# Fitting a nanobody to the helices of FliS

How does a binder cover an oily patch while accommodating the charges around it? This site on the flagellar protein FliS from Sporosarcina poses that problem, with leucines and aromatic rings lying among acidic and basic side chains. The structures here are computed, and every outcome comes from a prediction of the interface, not a binding measurement.

The target sequence: MDVKKAAERYQQTNYATLSTIEYVLLLLNECLRYVDIAETAIRTEHKEELYEYISKTQHLLFELMAATNTQLEEGKRLSSFYAYLNQCLVGVRLNKEPEILEMVTQHFVDLIESWEVAKQKGRIEKYTTPWI

The starting nanobody: QVQLVETGGGLVQAGGSLRLSCATSGFTGYPYREGWYRQAPGKERELVASIILFFVTDYADSVKGRFTISRDNAKNTISLEMNSLKPDDTAVYYCNIRLFGSGGEQNWGQGTQVTVSS

Predicted structure:
Amino acid sequence: MDVKKAAERYQQTNYATLSTIEYVLLLLNECLRYVDIAETAIRTEHKEELYEYISKTQHLLFELMAATNTQLEEGKRLSSFYAYLNQCLVGVRLNKEPEILEMVTQHFVDLIESWEVAKQKGRIEKYTTPWI
Amino acid sequence: QVQLVETGGGLVQAGGSLRLSCATSGFTGYPYREGWYRQAPGKERELVASIILFFVTDYADSVKGRFTISRDNAKNTISLEMNSLKPDDTAVYYCNIRLFGSGGEQNWGQGTQVTVSS
């Protein structure tokens, strides 16, 4: 199943017309929002909120990995990168290091920028998995 | 320390070909942009070709159809295959990467001279 078919199915289910790229960007923007909330929680020592929003971010990273076509070498690299970000979040969970969380925030900013460029180039659909 | 080492430059006649290679090392993160720039005497450095987010390729209009950028993930090398070279392609060619999480910081090699004679 190609990425276009998966994206169309998802859009119909949610009563919205989203391309696969727009779906990925939606998830990444939610990641950025959740990490921003987690950053505030760590500074204000709200531990339950910190853990909640780290968990929400990790869930979205797994959705991003599931949306990635790992039959392609480039997809394997992208999936590995999402897994790397998850490992960083595990570290924040254990050690509450705000510097690592700030670094993760910058990674999401760079990801969103990169996907916006990919959207303009119109080639990204063949690198996103059809299973959504 | 991030290290970028370019090889493959030289003198070539118009119509000829060269293959540039950039060995990258000294980092543990992931590059989100990697590519080749060039700077001719008296001109500003310009993008020649780039790979964005591992799979999106972008080329300057002046080199489309003649140059091909590629990456060898096992060797951590970025290559630029240059065909149908013209005197206007004469420049110092620089490899560049931007790493995730660096705030857009650019990492440059020392450059390799490409000279195309008529």

Residues are numbered sequentially along each chain, not by an antibody scheme. Each design makes its changes in the parent, the best binder so far.

## 1. G103M

Gly103 in the binder's CDR3 just grazes target Gln106. Does G103M strengthen the hold on FliS?

No, predicted binding gets weaker. The new methionine lies against the target's Glu102 and Met103, but the pose shifts and binder Tyr30 leaves target Phe81 and Tyr84. That lost aromatic packing may outweigh the gains.

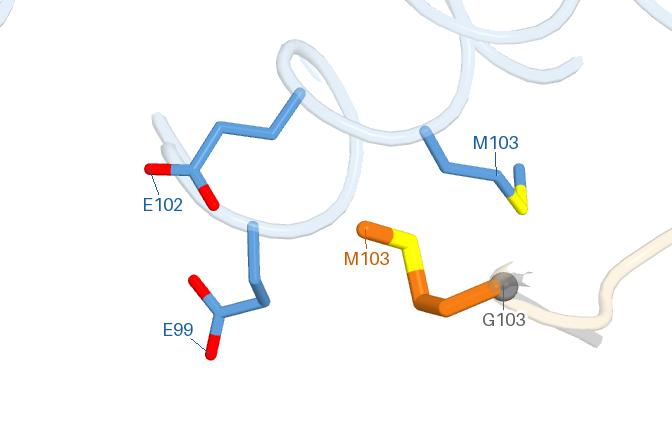
G103M near target Glu102 and Met103, with the parent laid onto the new pose, the old side chain gray, the new one orange and target residues blue. In every panel, a dashed line is a polar contact in that particular model; the discussion ignores those that don't recur across predictions.

## 2. F54L

Phe54 in CDR2 rests on target Arg77 and Leu78. Is F54L good or bad for binding?

Very bad, the prediction says, and no reliable bound arrangement emerges. Leucine is still hydrophobic, so the ring's flat shape or size probably matters.

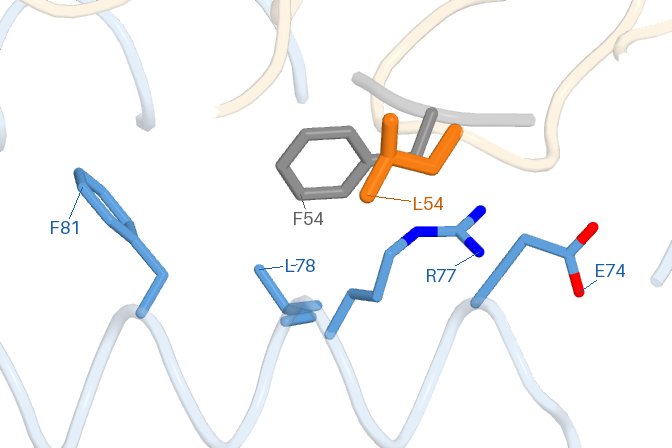
F54L beside target Arg77, Leu78 and Phe81.

## 3. Y30D/G101N

Tyr30 in CDR1 contacts target Phe81 and Tyr84, while Gly101 in CDR3 makes a backbone hydrogen bond to target Asp110. Is Y30D/G101N affinity-enhancing, affinity-reducing or neutral?

Affinity-reducing, as modelled. In a shifted pose, Asp30 forms a salt bridge with target Arg77, and Asn101 only brushes target Tyr84. The new charge pair seems not to repay the lost packing and hydrogen bond, though neither change can be blamed alone.

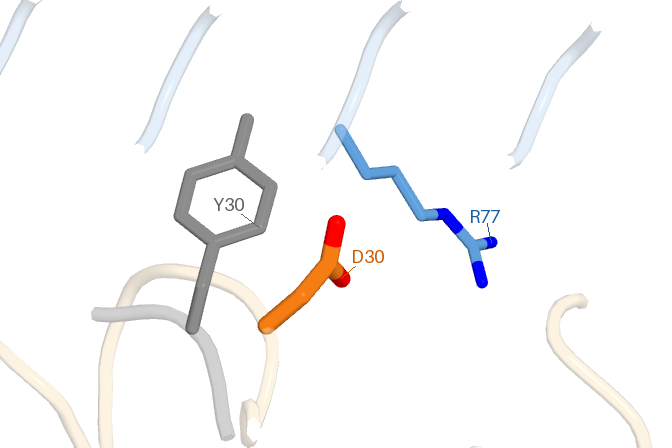
Y30D beside target Arg77, with the parent laid onto the new pose.

## 4. F55W/G101A

Phe55 in CDR2 sits against target Glu74 and Trp115, and binder Gly101 bonds to target Asp110. Does F55W/G101A tighten the grip?

No, computed binding gets much weaker, and the binder's placement is uncertain. Both changes add bulk, so crowding at either position is plausible.

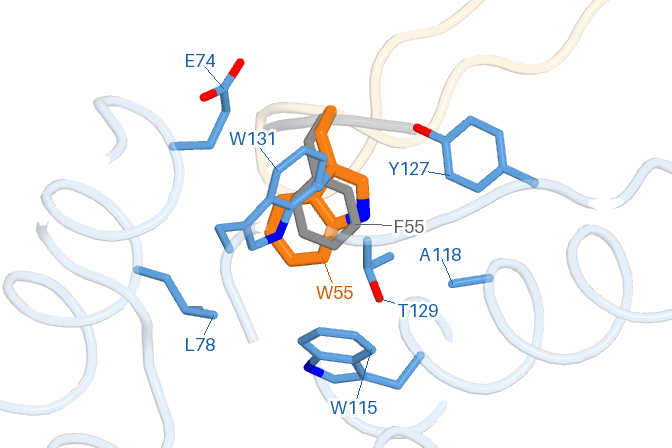
F55W among target Glu74, Leu78, Trp115 and Trp131.

## 5. Y32H

Tyr32 in CDR1 leans on target Asp110. Good or bad for binding: Y32H?

Good, by prediction, and this design becomes the parent. Histidine touches the same aspartate, so the contacts do not explain the gain. Its smaller ring may simply fit more easily.

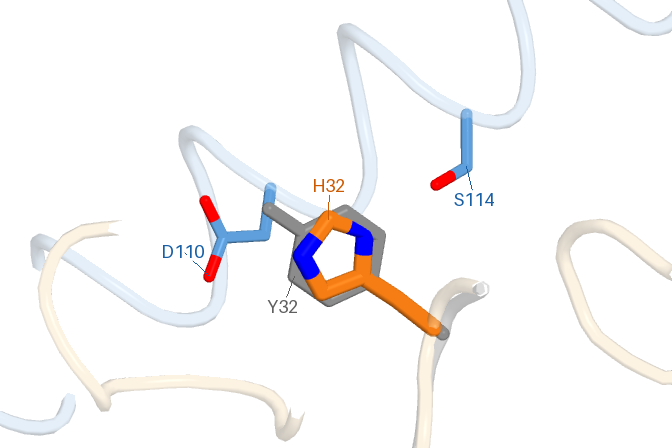
Y32H beside target Asp110 and Ser114.

## 6. G101Y

Binder Gly101 meets target Asp110 through its backbone. Would you class G101Y as enhancing affinity, reducing it or neutral?

It sharply reduces predicted affinity and leaves no dependable pose. Glycine may allow a close approach or a backbone turn that tyrosine cannot manage.

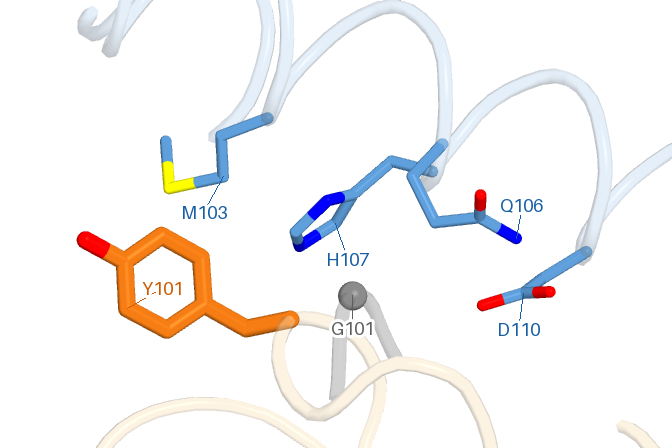
G101Y laid onto the parent's pose, near target Gln106, His107 and Asp110.

## 7. F54Y

In this parent, Phe54 touches target Arg77, Leu78 and Phe81. Does F54Y strengthen binding?

No, modelled binding stays roughly where it was, so the parent stands. Tyr54 keeps target Arg77 and Leu78 and trades Phe81 for Glu74. Unlike leucine, it preserves the six-membered aromatic ring, which likely explains the tolerance.

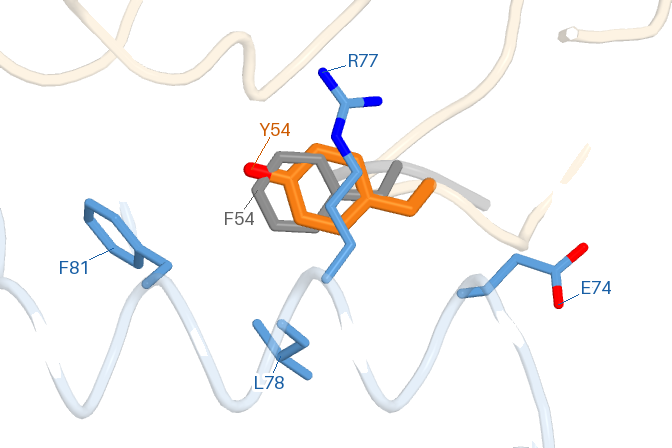
F54Y beside target Glu74, Arg77, Leu78 and Phe81.

## 8. F55Y

Binder Phe55 now nestles among target Glu74, Trp115, Ala118 and Trp131. Is F55Y good or bad for binding?

It is predicted to be very bad. Of those four partners, Tyr55 keeps only Glu74, and binder Glu34 loses a salt bridge to target Arg77. A hydroxyl is costly to bury without a hydrogen-bond partner, and these largely nonpolar surroundings probably suit it poorly.

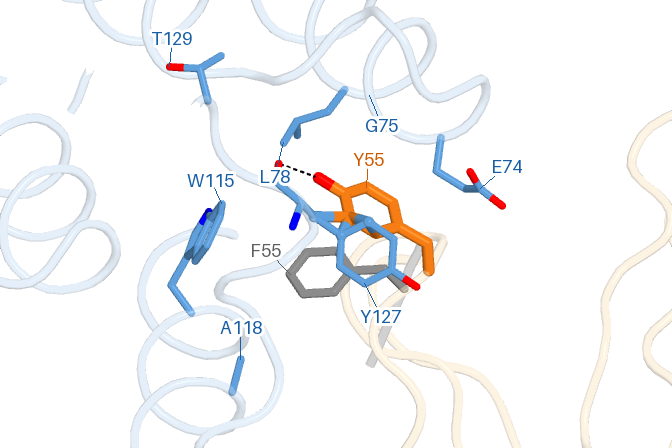
F55Y among target Glu74, Leu78, Trp115 and Ala118.

## 9. P31T/V56L

Pro31 in CDR1 touches target Arg77, and Val56 in CDR2 lies on target Ala118 and Lys121. Does P31T/V56L raise affinity, lower it or leave it alone?

It raises expected affinity, and both changes carry forward. Thr31 has no stable target contact, while Leu56 keeps valine's partners and adds target Val117. Binder Tyr30 also reaches target Arg77. Leucine's extra length may help, as may freeing CDR1 from proline, but the two effects cannot be separated.

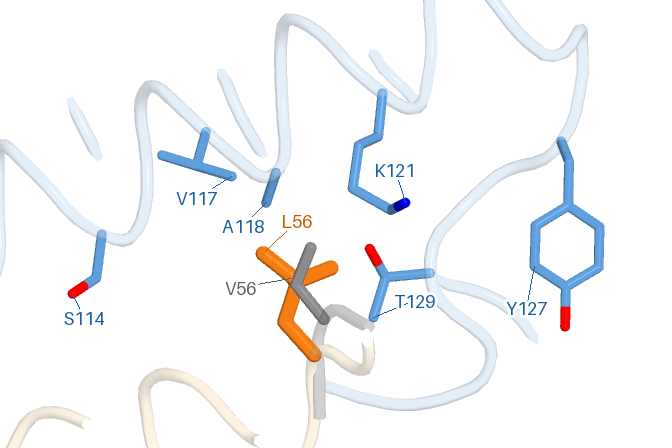
V56L beside target Val117, Ala118 and Lys121.

## 10. T57E

Thr57 in CDR2 scarcely reaches target Lys121. Does T57E give a firmer hold?

No, predicted binding is about the same, and threonine stays. Glutamate also just skims the lysine and forms no salt bridge, which probably explains why the opposite charge earns nothing.

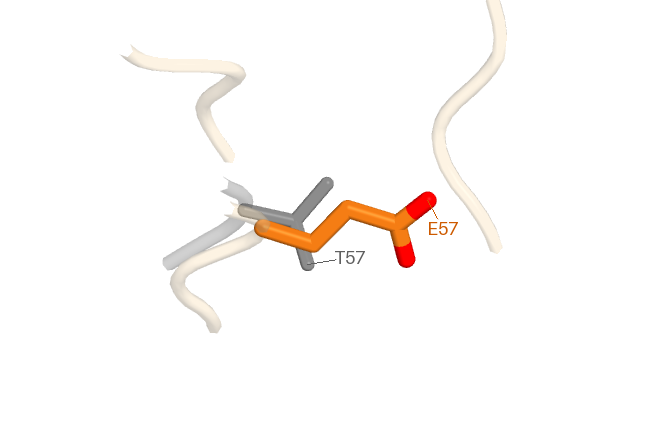
T57E, with no target residue close enough to be drawn.

## 11. F54W/G101N

Binder Phe54 covers target Arg77, Leu78 and Phe81, and binder Gly101 bonds to target Asp110. Good or bad for binding: F54W/G101N?

Very bad, as computed. Yet Trp54 keeps all three partners, and Asn101 retains the backbone bond while adding target Met103, Gln106 and His107. Losses appear in CDR1, including Arg33's salt bridge to target Glu113. Either larger side chain might be unsettling that loop.

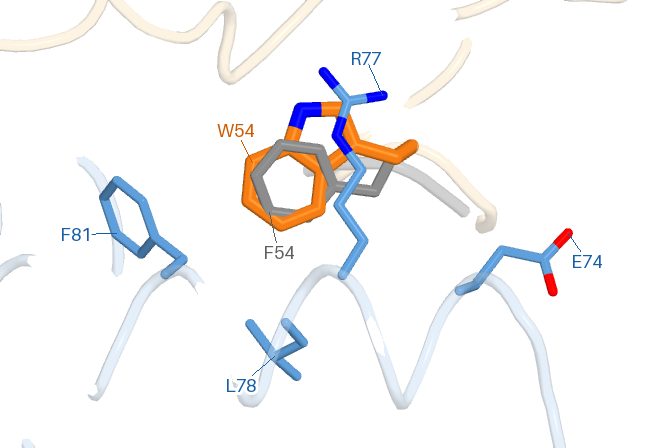
F54W beside target Arg77, Leu78 and Phe81.

## 12. T57W

Binder Thr57 has only its glancing contact with target Lys121. Is T57W affinity-enhancing, affinity-reducing or neutral?

Strongly affinity-reducing, by prediction. Trp57 finds no lasting partner on the target, and the contacts do not account for so large a loss.

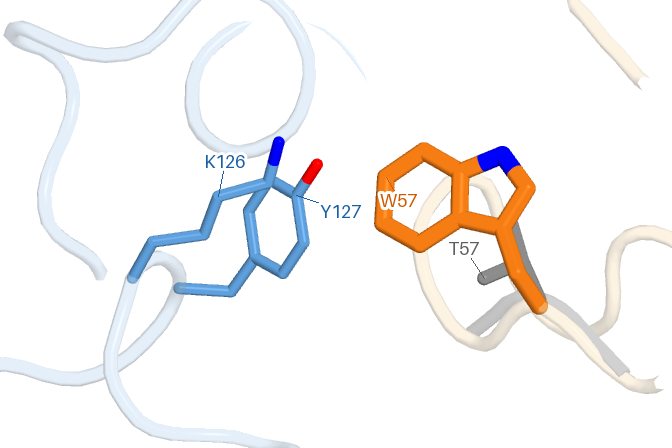
T57W near target Lys126 and Tyr127.

## 13. L53T

Leu53 in CDR2 fits against target Leu78, Ser114 and Trp115. Does L53T strengthen the attachment?

No, computed binding holds about level, and the parent is kept. Thr53 touches only Ser114 but hydrogen-bonds to it, perhaps offsetting the lost hydrophobic packing.

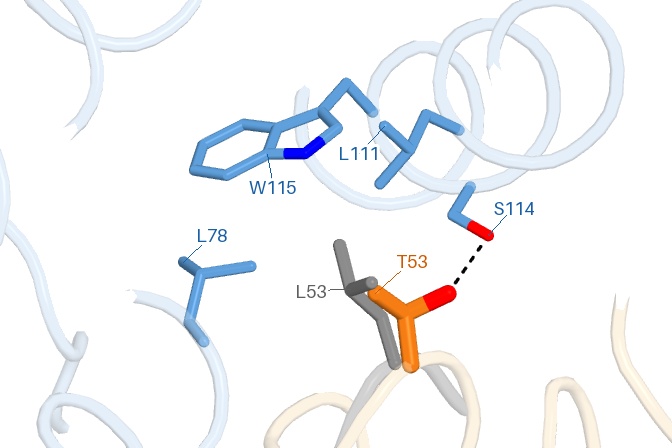
L53T among target Leu78, Leu111, Ser114 and Trp115.

## 14. F100I

Phe100 in CDR3 spans target Phe81, His107, Asp110 and Leu111. Does F100I help or hurt binding?

It hurts predicted binding badly, and no convincing complex forms. Short, branched isoleucine probably cannot fill the space that the ring occupies between the helices.

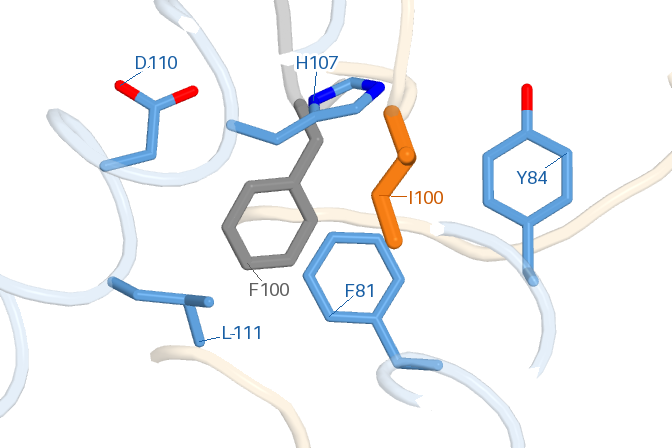
F100I among target Phe81, His107, Asp110 and Leu111.

## 15. F54I

Binder Phe54 still lies over target Arg77, Leu78 and Phe81. How would you classify F54I: affinity-enhancing, affinity-reducing or neutral?

It greatly reduces modelled affinity and, like leucine, leaves the pose unresolved. This reinforces the inference that hydrophobicity alone is not enough here.

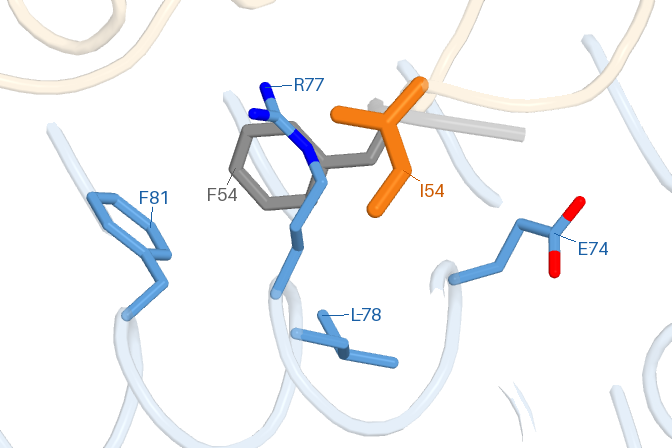
F54I beside target Arg77, Leu78 and Phe81.

## 16. H32A

Binder His32 rests on target Asp110, hydrogen-bonding to its backbone and to target Ser114. Does H32A strengthen the hold?

Yes, predicted binding strengthens, and the change is kept. Ala32 only grazes Ser114, but target Arg77 gains a hydrogen bond from binder Thr31, a salt bridge from binder Glu34 and packing from framework Arg71. Shrinking position 32 may let CDR1 settle more favorably, consistent with the gain from tyrosine to histidine.

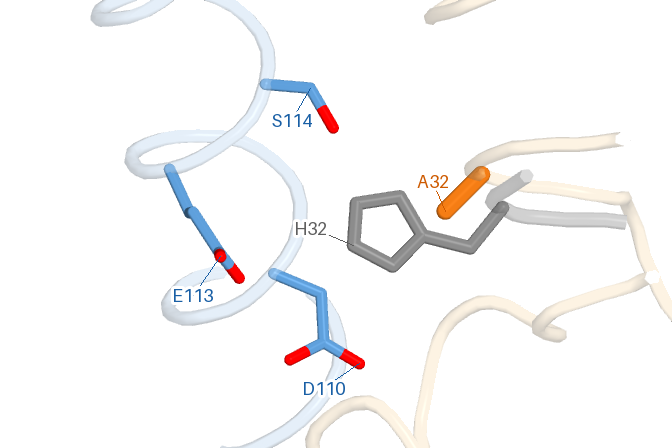
H32A near target Asp110, Glu113 and Ser114.

## What FliS asks of a binder

The best design carries P31T/Y32A/V56L and is predicted to bind far better than the starting nanobody.

Its sequence: QVQLVETGGGLVQAGGSLRLSCATSGFTGYTAREGWYRQAPGKERELVASIILFFLTDYADSVKGRFTISRDNAKNTISLEMNSLKPDDTAVYYCNIRLFGSGGEQNWGQGTQVTVSS

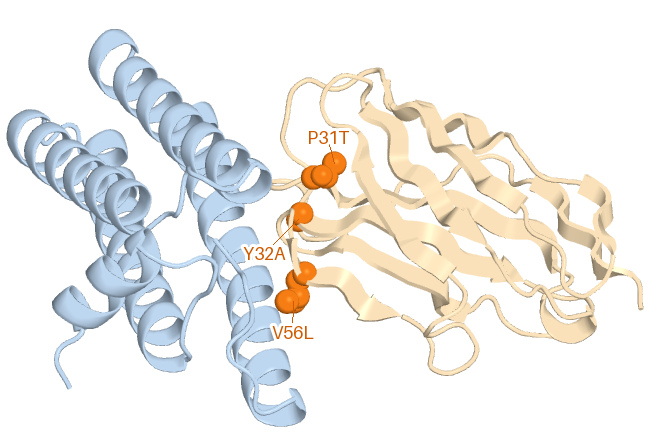
The whole final complex, with the target pale blue, the binder pale orange and side chains that differ from the start as orange spheres.

The predictions favor an aromatic core on the binder: phenylalanine or tyrosine at 54 against target Arg77 and Leu78, phenylalanine at 55 against target Trp115, and phenylalanine at 100 against target Phe81 and Leu111. Binder Tyr30 and Leu56 extend this packing, though neither is tested alone, and position 53 accepts leucine or threonine.

Around the core, they favor a small residue at binder position 32 and glycine at 101 and 103, where the CDR3 backbone bonds to target Asp110. Binder Glu34 and Asp58 pair with target Arg77 and Lys121, respectively.

They disfavor aliphatic replacements for the binder's rings at 54 and 100, a hydroxyl on the ring at 55, and bulky side chains at 57, 101 or 103. A new contact is best judged by what it costs the rest of the interface.